User: This site is hard to satisfy with one kind of chemistry. Exposed aromatic rings and a proline call for greasy, well-shaped contacts, while acidic side chains close by call for positive charge. The target is a WbqC family protein from Bacteroidota, and the binder is a 65-residue helical minibinder. The structures are computed, and the effect of each sequence change is inferred from how a structure prediction model scores the interface; nothing here is measured.
Target sequence: MKVLLSSFYLAPVEYYAALFHAENVIIEIQDNYRKQSYRNRCIIGGANGPLSLSIPVEKLEKGKNRMKDIRIAEHGQWRHLHWNAIVSAYNSTPFFQYFEEDFRPFYENKFRFLHDFNEELRRLIGGFIGIETPYSYTLEYVKEPPPDMLDLRETIDPKKGSSSERPQYHQVFAQRQGFTPNLSIIDLLFNLGNEARLYLIKYPHPKVREHNI
Starting binder sequence: MPSLILRLAYAYMELKQRNDIEGVKAIIALIERAIAATTDPFRKFWLKRFLRLFKRLLRRQERQQ

Computed backbone of the complex, before any changes:
């Protein structure tokens, strides 16, 4: 099945499950940027519960509000704050120190465009998990996707609750606060390492199911 | 019983915090044997990355001698 996705920052586990199981993926970058979405925000598993990390973006200008045109703002030292939050959340996980040198440069170097930053991280993480799904980017906004394309651009959203049907995996803080499903993919990656792939294989993924024909 | 790769992850965390040159050398030899024994490219990819990490750790510990 072909899958249509948005460009997301350290996307949740369900996004990577869709990416993993698809025959091919098209990433929409011609859509209008929307605040309060995973486009600039991820949710990680902090010691005191889920923690939202948001990348600041420059003020939107008329005619420059497409996702591909969104610029990262250079205020608030967000790179330092995000990196410190990630270290605090994950330094005690089995694989964080293994990955530290691969991820740190994203928070030491400047990216001008949000989409470029999101996609470099997605490609890096996809490589570690072994996602080989072919992908491309929209050349124009997809208004009405074809019937054979599963449109997930707006269904993966931080304002929607997680399903209790998600398989559990080890989380370092779960004894204190219980298991939290569908956090950023880095929660899965830093806890499971190479076994993140095995988890995604079994993860429920969106499908058009044909029953009772 | 934890997988080899998970055991390597824990060993790396432990050995970053203390000098154990002989322990690091033993782990490097173990990883090299595991690489030679596997035909799975994904497992080999992970093992080769751990090999680089432990070799770098060995050189650091040898400098601190």
């Amino acid at each position: 099945m072909k899958v249509l996705l948005s460009s997301f920052y350290l996307a949740p586990v369900e996004y990577y499950a869709a990416l993993f199981h698809a025959e091919n993926v098209i990433i929409e970058i011609q859509d209008n940027y929307r605040k309060q979405s995973y486009r600039n925000r991820c949710i990680i598993g902090g010691a005191n519960g889920p923690l939202s990390l948001s990348i600041p973006v420059e003020k939107l200008e008329k005619g420059k509000n497409r996702m591909k045109d969104i610029r990262i703002a250079e205020h608030g030292q967000w790179r330092h704050l995000h990196w410190n939050a990630i270290v605090s959340a994950y330094n005690s996980t089995p694989f964080f120190q293994y990955f530290e040198e691969d991820f740190r440069p994203f928070y030491e170097n400047k990216f001008r465009f949000l989409h470029d930053f999101n996609e470099e991280l997605r490609r890096l993480i996809g490589g570690f998990i072994g996602i080989e799904t072919p992908y491309s980017y929209t050349l124009e906004y997809v208004k009405e996707p074809p019937p054979d394309m599963l449109d997930l651009r707006e269904t993966i959203d931080p304002k929607k609750g997680s399903s209790s049907e998600r398989p559990q995996y080890h989380q370092v803080f779960a004894q204190r606060q219980g298991f939290t499903p569908n956090l950023s993919i880095i929660d899965l990656l830093f806890n499971l390492g190479n076994e993140a792939r095995l988890y995604l294989i079994k993860y429920p993924h969106p499908k058009v199911r044909e029953h009772n024909i | 019983m934890p997988s080899l790769i998970l055991r390597l992850a824990y060993a790396y965390m432990e050995l970053k915090q203390r000098n154990d040159i002989e322990g690091v050398k033993a782990i490097i030899a173990l990883i090299e044997r595991a690489i030679a024994a596997t035909t799975d490219p994904f497992r080999k990819f992970w093992l080769k990355r751990f090999l680089r990490l432990f070799k770098r750790l060995l050189r650091r510990q040898e400098r601190q001698q």
How does this starting design, the first baseline, sit on the target?

Advisor: Two binder helices do the work in the model. On helix 1, I5, L6, A9, Y10, Y12 and M13 cover a target stretch running from S92 to Q97, with I5 also reaching target N194. On helix 3, F42, F45, W46, F50 and L53 lie against target aromatics, chiefly F95, Y98 and F128. Charge sits beside them: binder R49 forms a salt bridge with target D102, and binder R56 forms one with target E101.

User: Start with R49 on helix 3. R49K keeps the positive charge but changes the group that carries it. What happens?

Advisor: Predicted affinity falls sharply, so the baseline is unchanged. In the baseline, R49 hydrogen-bonds to target Y98, packs against Y98 and F128, and pairs with D102. The model cannot place K49 with any confidence, so none of those contacts can be counted on. Lysine's smaller charged group may be less able to serve several partners at once, which would mean that charge alone is not enough here.

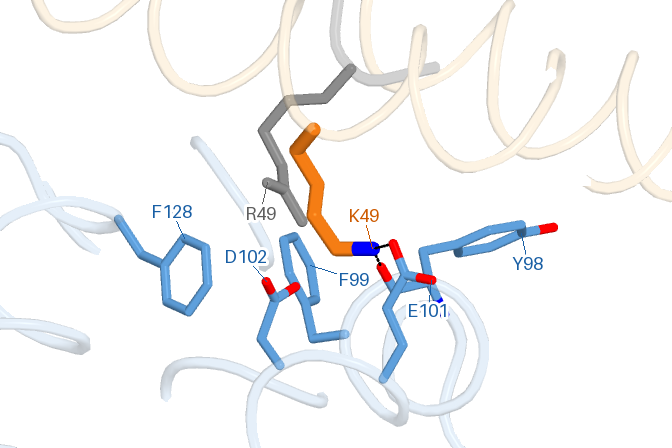
Close-up of R49K, with the old side chain gray, the new one orange and target residues Y98, F99, E101, D102 and F128 blue. The close-ups each come from a single predicted structure, whose polar contacts are dashed; a bond that most other predictions lack is treated as absent in the text.

User: F50 is also on helix 3, facing the target's rings. Does F50Y, which adds one hydroxyl, make a difference?

Advisor: A large one: the design is predicted to bind much more weakly, and the baseline keeps F50. That phenylalanine packs on target F95 and Y98, whereas Y50 has no reliable position in the model. One plausible reason is that the added polar group is poorly suited to a spot between greasy rings.

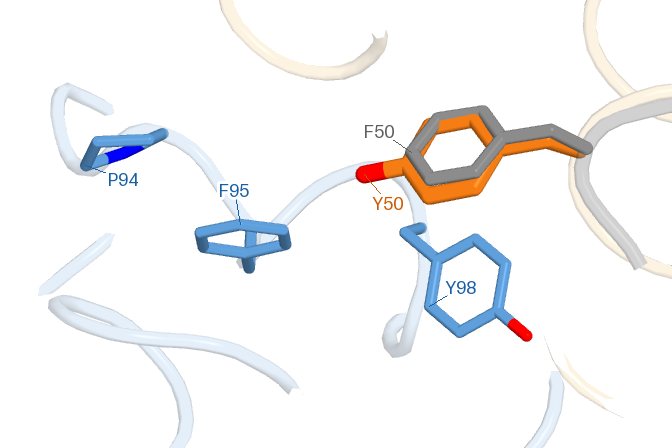
Close-up of F50Y with target residues P94, F95 and Y98.

User: W46 is the largest side chain on helix 3. What does W46S do?

Advisor: Computed binding goes down by a wide margin, and W46 stays in the baseline. The tryptophan packs on target F95, Y98, F99, G193 and N194, and its side chain hydrogen-bonds to the backbone of F128. S46 keeps only a faint contact with Y98. The loss spreads, too: binder I5 no longer packs on N194, and binder F42 lets go of I129 and G130. R49 gains a hydrogen bond to the backbone of Y98, but that does not make up for it. Serine is probably just too small to fill the space.

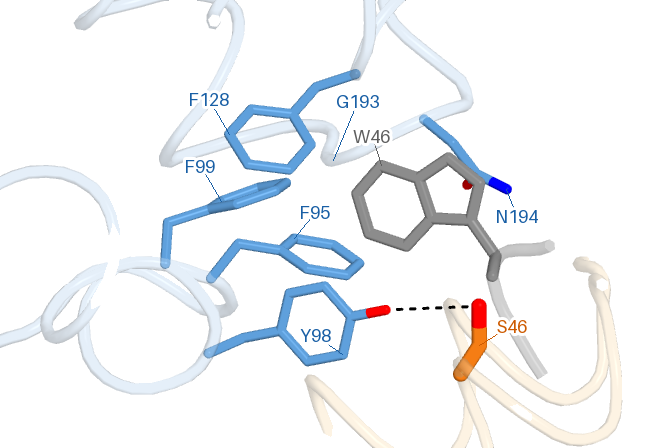
Close-up of W46S with target residues F95, Y98, F99, F128, G193 and N194.

User: I5, near the start of helix 1, could be trimmed slightly. How does I5V fare?

Advisor: Much worse, with a steep drop in predicted affinity; the baseline is not replaced. Yet V5 packs on the same two target residues as I5 did, F95 and N194. The listed contacts therefore don't explain the result. Valine is a little smaller, so looser packing is possible, but that is only a guess.

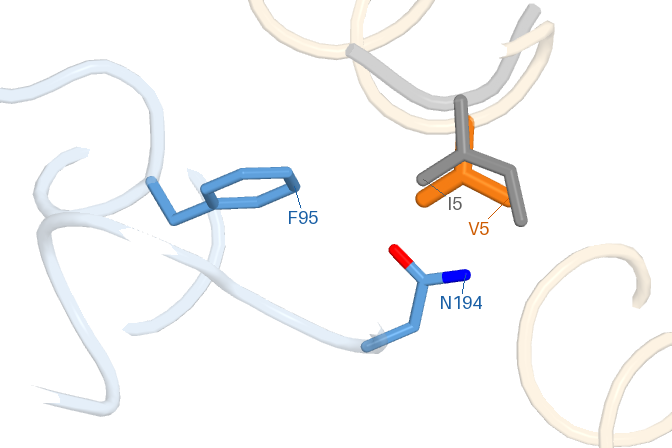
Close-up of I5V with target residues F95 and N194.

User: Back to position 50. F50L keeps it greasy but removes the ring. Is that tolerated?

Advisor: Not according to the prediction, which has the design binding far more weakly, so F50 remains. L50 still packs on target Y98 but loses F95. Three hydrogen bonds appear elsewhere: binder S3 to target E195, binder K16 to target Q97, and the backbone of W46 to target Y98. They don't rescue the design. Leucine is greasy but not aromatic, which suggests that a ring matters beside F95 and Y98.

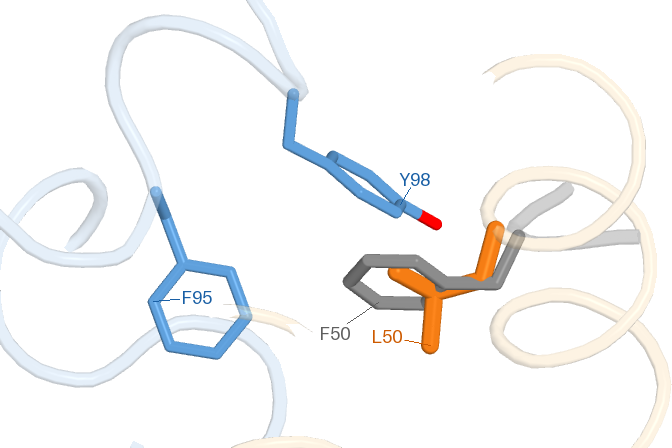
Close-up of F50L with target residues F95 and Y98.

User: And R49L, which drops the charge at position 49 altogether?

Advisor: Computed binding falls a long way, and the baseline holds on to R49. Leucine cannot form the salt bridge with target D102 or the hydrogen bond to target Y98, and the model gives L49 no dependable placement. A neutral, greasy side chain looks like a poor answer to an acidic neighbor.

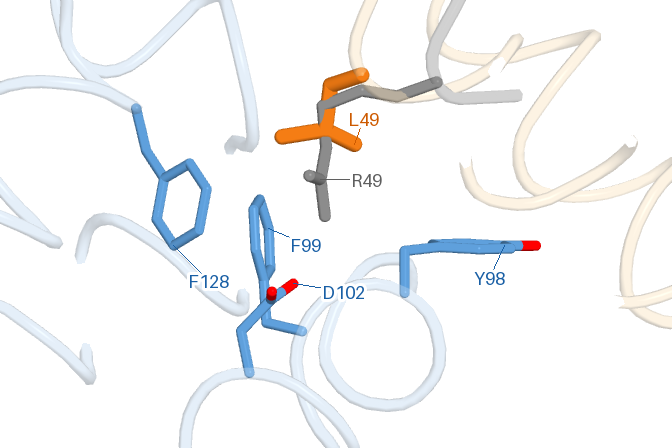
Close-up of R49L with target residues Y98, F99, D102 and F128.

User: On helix 1, Y10 lies against the target's proline. What does Y10Q do?

Advisor: It is predicted to weaken binding severely, so this substitution is not carried forward. Y10 packs on target P94, while Q10 makes no lasting contact with the target. Its neighbors suffer as well: binder Y12 loses target Q97, and binder M13 loses P94. Aromatic rings often pack well on proline, and a polar glutamine offers no ring to do so.

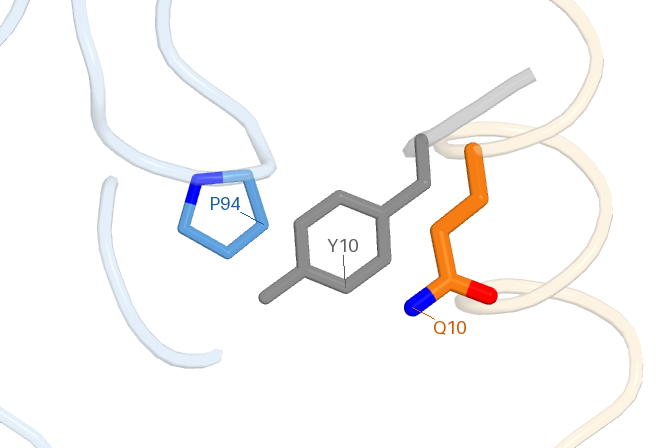
Close-up of Y10Q with target residue P94.

User: Y12, two residues along, touches only target Q97. Does Y12S matter?

Advisor: Yes, considerably: predicted affinity drops steeply and the baseline stands. Y12 packs on Q97, but S12 is not placed with confidence. Serine has little surface to cover the glutamine, which may be why so modest a contact seems costly to lose.

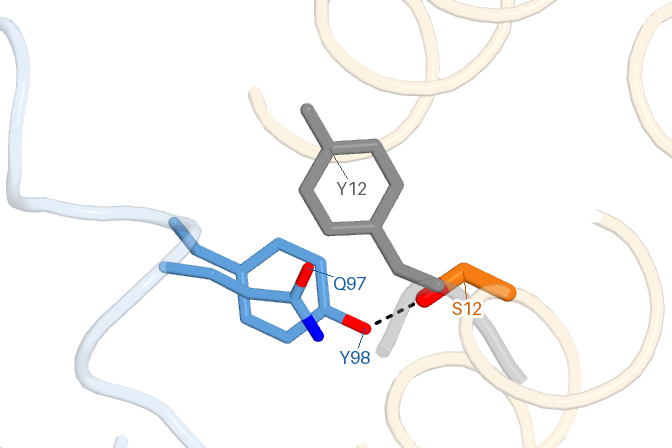
Close-up of Y12S with target residues Q97 and Y98.

User: At the start of helix 3, F42 reaches another part of the target. What about F42L?

Advisor: The design is predicted to bind more weakly, though the fall is smaller than those so far. F42 stays. It packs on target F128, I129, G130, N194 and R197, and L42 keeps only G130. R49 gains a hydrogen bond to the backbone of target Y98 without reversing the outcome. Leucine is smaller and lacks a ring, so it likely covers less of this surface.

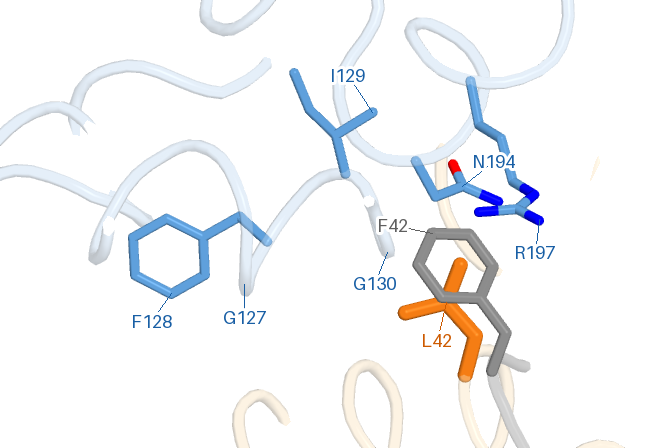
Close-up of F42L with target residues G127, F128, I129, G130, N194 and R197.

User: L6 on helix 1 packs on target P94 and F95. How does L6N compare?

Advisor: Computed binding declines heavily, and the baseline keeps its leucine. The model is unsure where N6 goes, so the packing on P94 and F95 is no longer supported. Asparagine is polar, and a proline beside an aromatic ring offers it little in return.

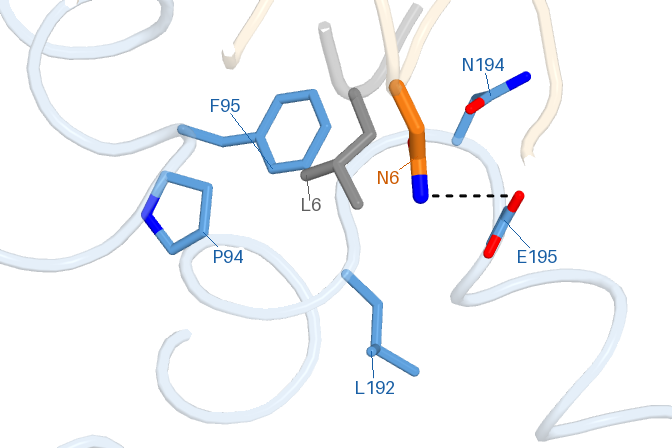
Close-up of L6N with target residues P94, F95, L192, N194 and E195.

User: A9 touches the same two target residues with a very small side chain. Would A9W cover more of them?

Advisor: The prediction says no: affinity is expected to be far lower, and A9 is retained. Alanine packs on target P94 and F95, while the model finds no trustworthy position for W9. The likeliest reason is size, since the helix may lie too close to the target here for a bulky ring.

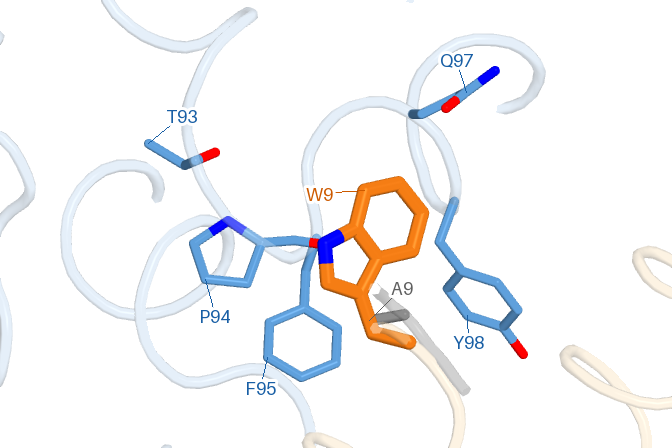
Close-up of A9W with target residues T93, P94, F95, Q97 and Y98.

User: Position 50 seems to want a ring. Does the larger one in F50W work?

Advisor: It does not; computed binding goes down by a large amount, leaving F50 in place. W50 still packs on both target F95 and Y98. The design even gains the same three hydrogen bonds seen with F50L, from S3, K16 and the backbone of W46. The contacts leave the drop unexplained, though tryptophan's extra bulk could be a poor fit.

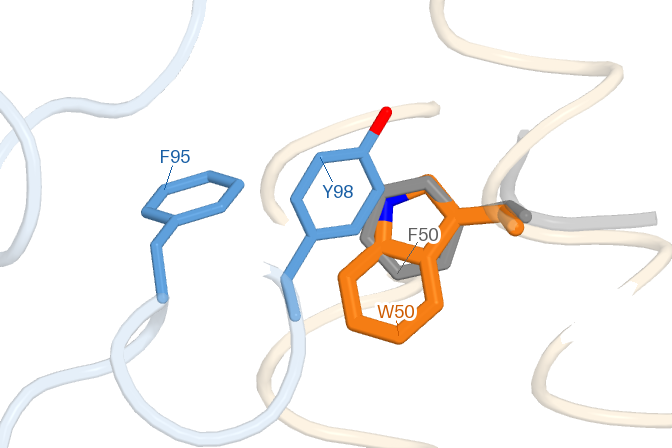
Close-up of F50W with target residues F95 and Y98.

User: K16 sits further along helix 1, near target Q97 and E100. What does K16R change?

Advisor: Predicted affinity rises, and the design with R16 becomes the new baseline. K16 makes only glancing contact with Q97 and E100. R16 hydrogen-bonds to Q97 and forms a salt bridge with E100. Both side chains are positive, so the gain probably reflects arginine's larger charged group, which can engage more than one polar partner.

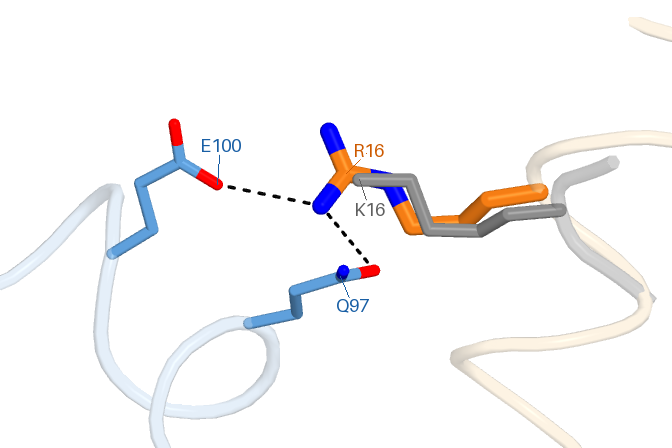
Close-up of K16R with target residues Q97 and E100.

User: With R16 in the baseline, does F42L behave differently?

Advisor: No, it is again predicted to bind more weakly, by a moderate margin, and F42 stays. As before, L42 packs only on target G130. This time W46 packs on target F128 and its backbone hydrogen-bonds to Y98, while R49 bonds to the backbone of Y98. Those additions don't offset the change, which fits the idea that leucine covers too little here.

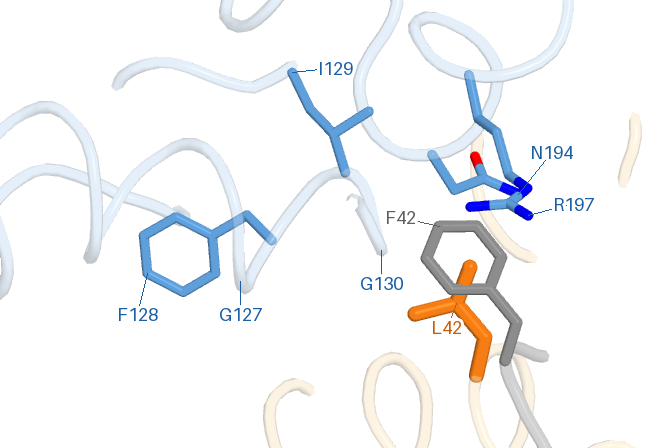
Close-up of F42L in the R16 baseline, with target residues G127, F128, I129, G130, N194 and R197.

User: M13 on helix 1 is long and flexible. Does M13L, of similar greasiness, do as well?

Advisor: Far from it: predicted affinity falls steeply and the baseline keeps M13. Methionine packs on target S92, P94 and Q97, and L13 retains only Q97. Both side chains are greasy, so the difference may come from leucine's shorter reach.

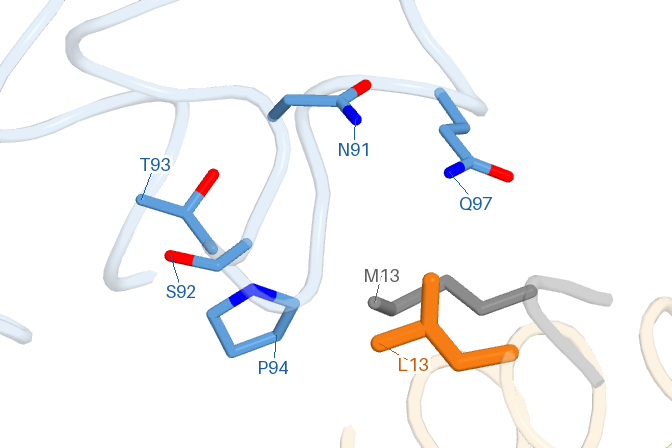
Close-up of M13L with target residues N91, S92, T93, P94 and Q97.

User: Y12 could also take a long, charged side chain. What about Y12R?

Advisor: That design, too, is predicted to bind much more weakly, and Y12 is kept. The tyrosine's packing on target Q97 gives way to an arginine that the model cannot position reliably. Together with Y12S, this suggests that neither a small polar group nor a long charged one replaces the aromatic ring.

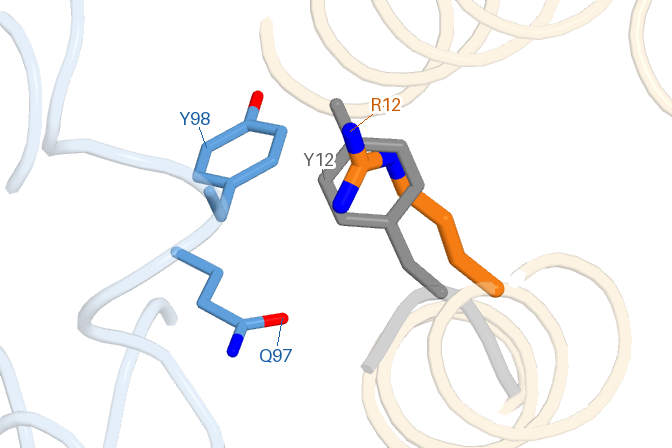
Close-up of Y12R with target residues Q97 and Y98.

User: Is R49K any easier to accept now that R16 is present?

Advisor: It isn't; computed binding again drops by a wide margin, so R49 remains. The hydrogen bond to target Y98, the packing on Y98 and F128 and the salt bridge with D102 all lose their support, because K49 is once more without a clear placement. The added positive group at position 16 does not appear to compensate.

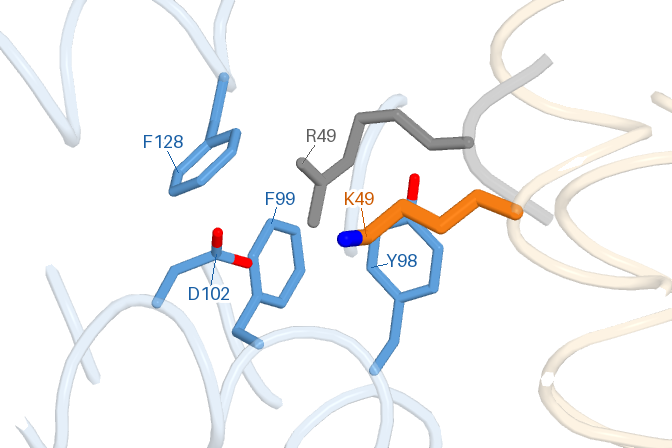
Close-up of R49K in the R16 baseline, with target residues Y98, F99, D102 and F128.

User: W46S removed the ring at position 46. What does W46Y do, with a smaller ring that carries a hydroxyl?

Advisor: It is predicted to bind more tightly, and Y46 joins R16 in the baseline. Tyrosine gives up the tryptophan's packing on target F95 but keeps Y98, F99, G193 and N194, and adds F128. Its side chain hydrogen-bonds to the backbone of both F128 and N194, where W46 reached only F128, and its own backbone bonds to Y98. Elsewhere, S3 bonds to E195, M13 packs on T93, and R49 bonds to the backbone of Y98. A ring that also offers a polar group seems to suit this mixed spot. The S3 and R49 bonds also appeared in designs that fared worse, so they are weak evidence for the cause.

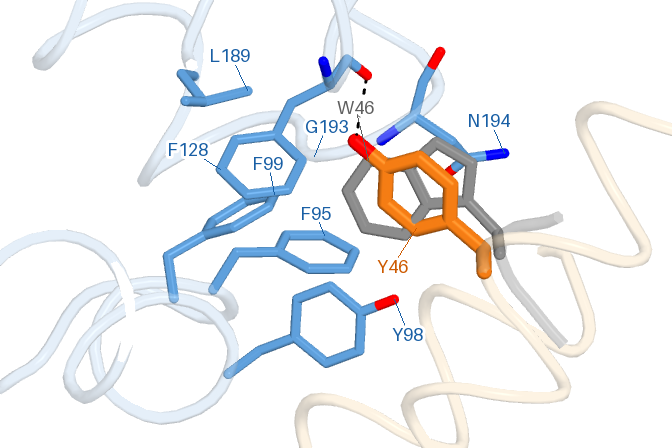
Close-up of W46Y with target residues F95, Y98, F99, F128, L189, G193 and N194.

User: Which design is the best overall, and what does it look like?

Advisor: It is the baseline carrying K16R and W46Y, with higher predicted affinity than the start.
Final binder sequence: MPSLILRLAYAYMELRQRNDIEGVKAIIALIERAIAATTDPFRKFYLKRFLRLFKRLLRRQERQQ

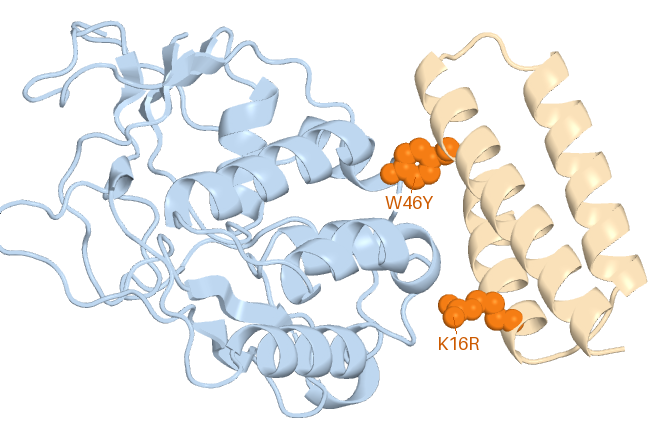
The whole final complex, with the target pale blue, the binder pale orange and the side chains that differ from the start shown as orange spheres.

User: So what does this target want from a binder?

Advisor: The predictions favor a greasy, closely fitted core with arginines at its edge. On helix 1, the strip facing target P94 and F95 favors I5, L6 and a small A9; valine, asparagine and tryptophan, respectively, do badly there. Y10 and Y12 are best left aromatic, since the polar or charged replacements tried all cost a lot, and M13 outperforms leucine.

On helix 3, position 50 favors phenylalanine specifically: tyrosine, leucine and tryptophan all fall far behind. Position 42 also prefers phenylalanine to leucine, though by less. Position 46 needs a ring, and tyrosine, which can also hydrogen-bond, is predicted to beat tryptophan, while serine fails.

For charge, arginine is favored over lysine at both positions where the two were compared: R16 facing target Q97 and E100, and R49 facing Y98 and D102. Leucine at 49 is also poor. F45, L53 and R56 make contacts in the model too, but no substitution tests them.

What to avoid is trimming or enlarging the greasy core, or putting polar groups in it without a partner. Extra hydrogen bonds elsewhere are no guarantee either, as several weaker designs gained them. All of this is a guide to what the model prefers; whether any of these designs really binds is unknown.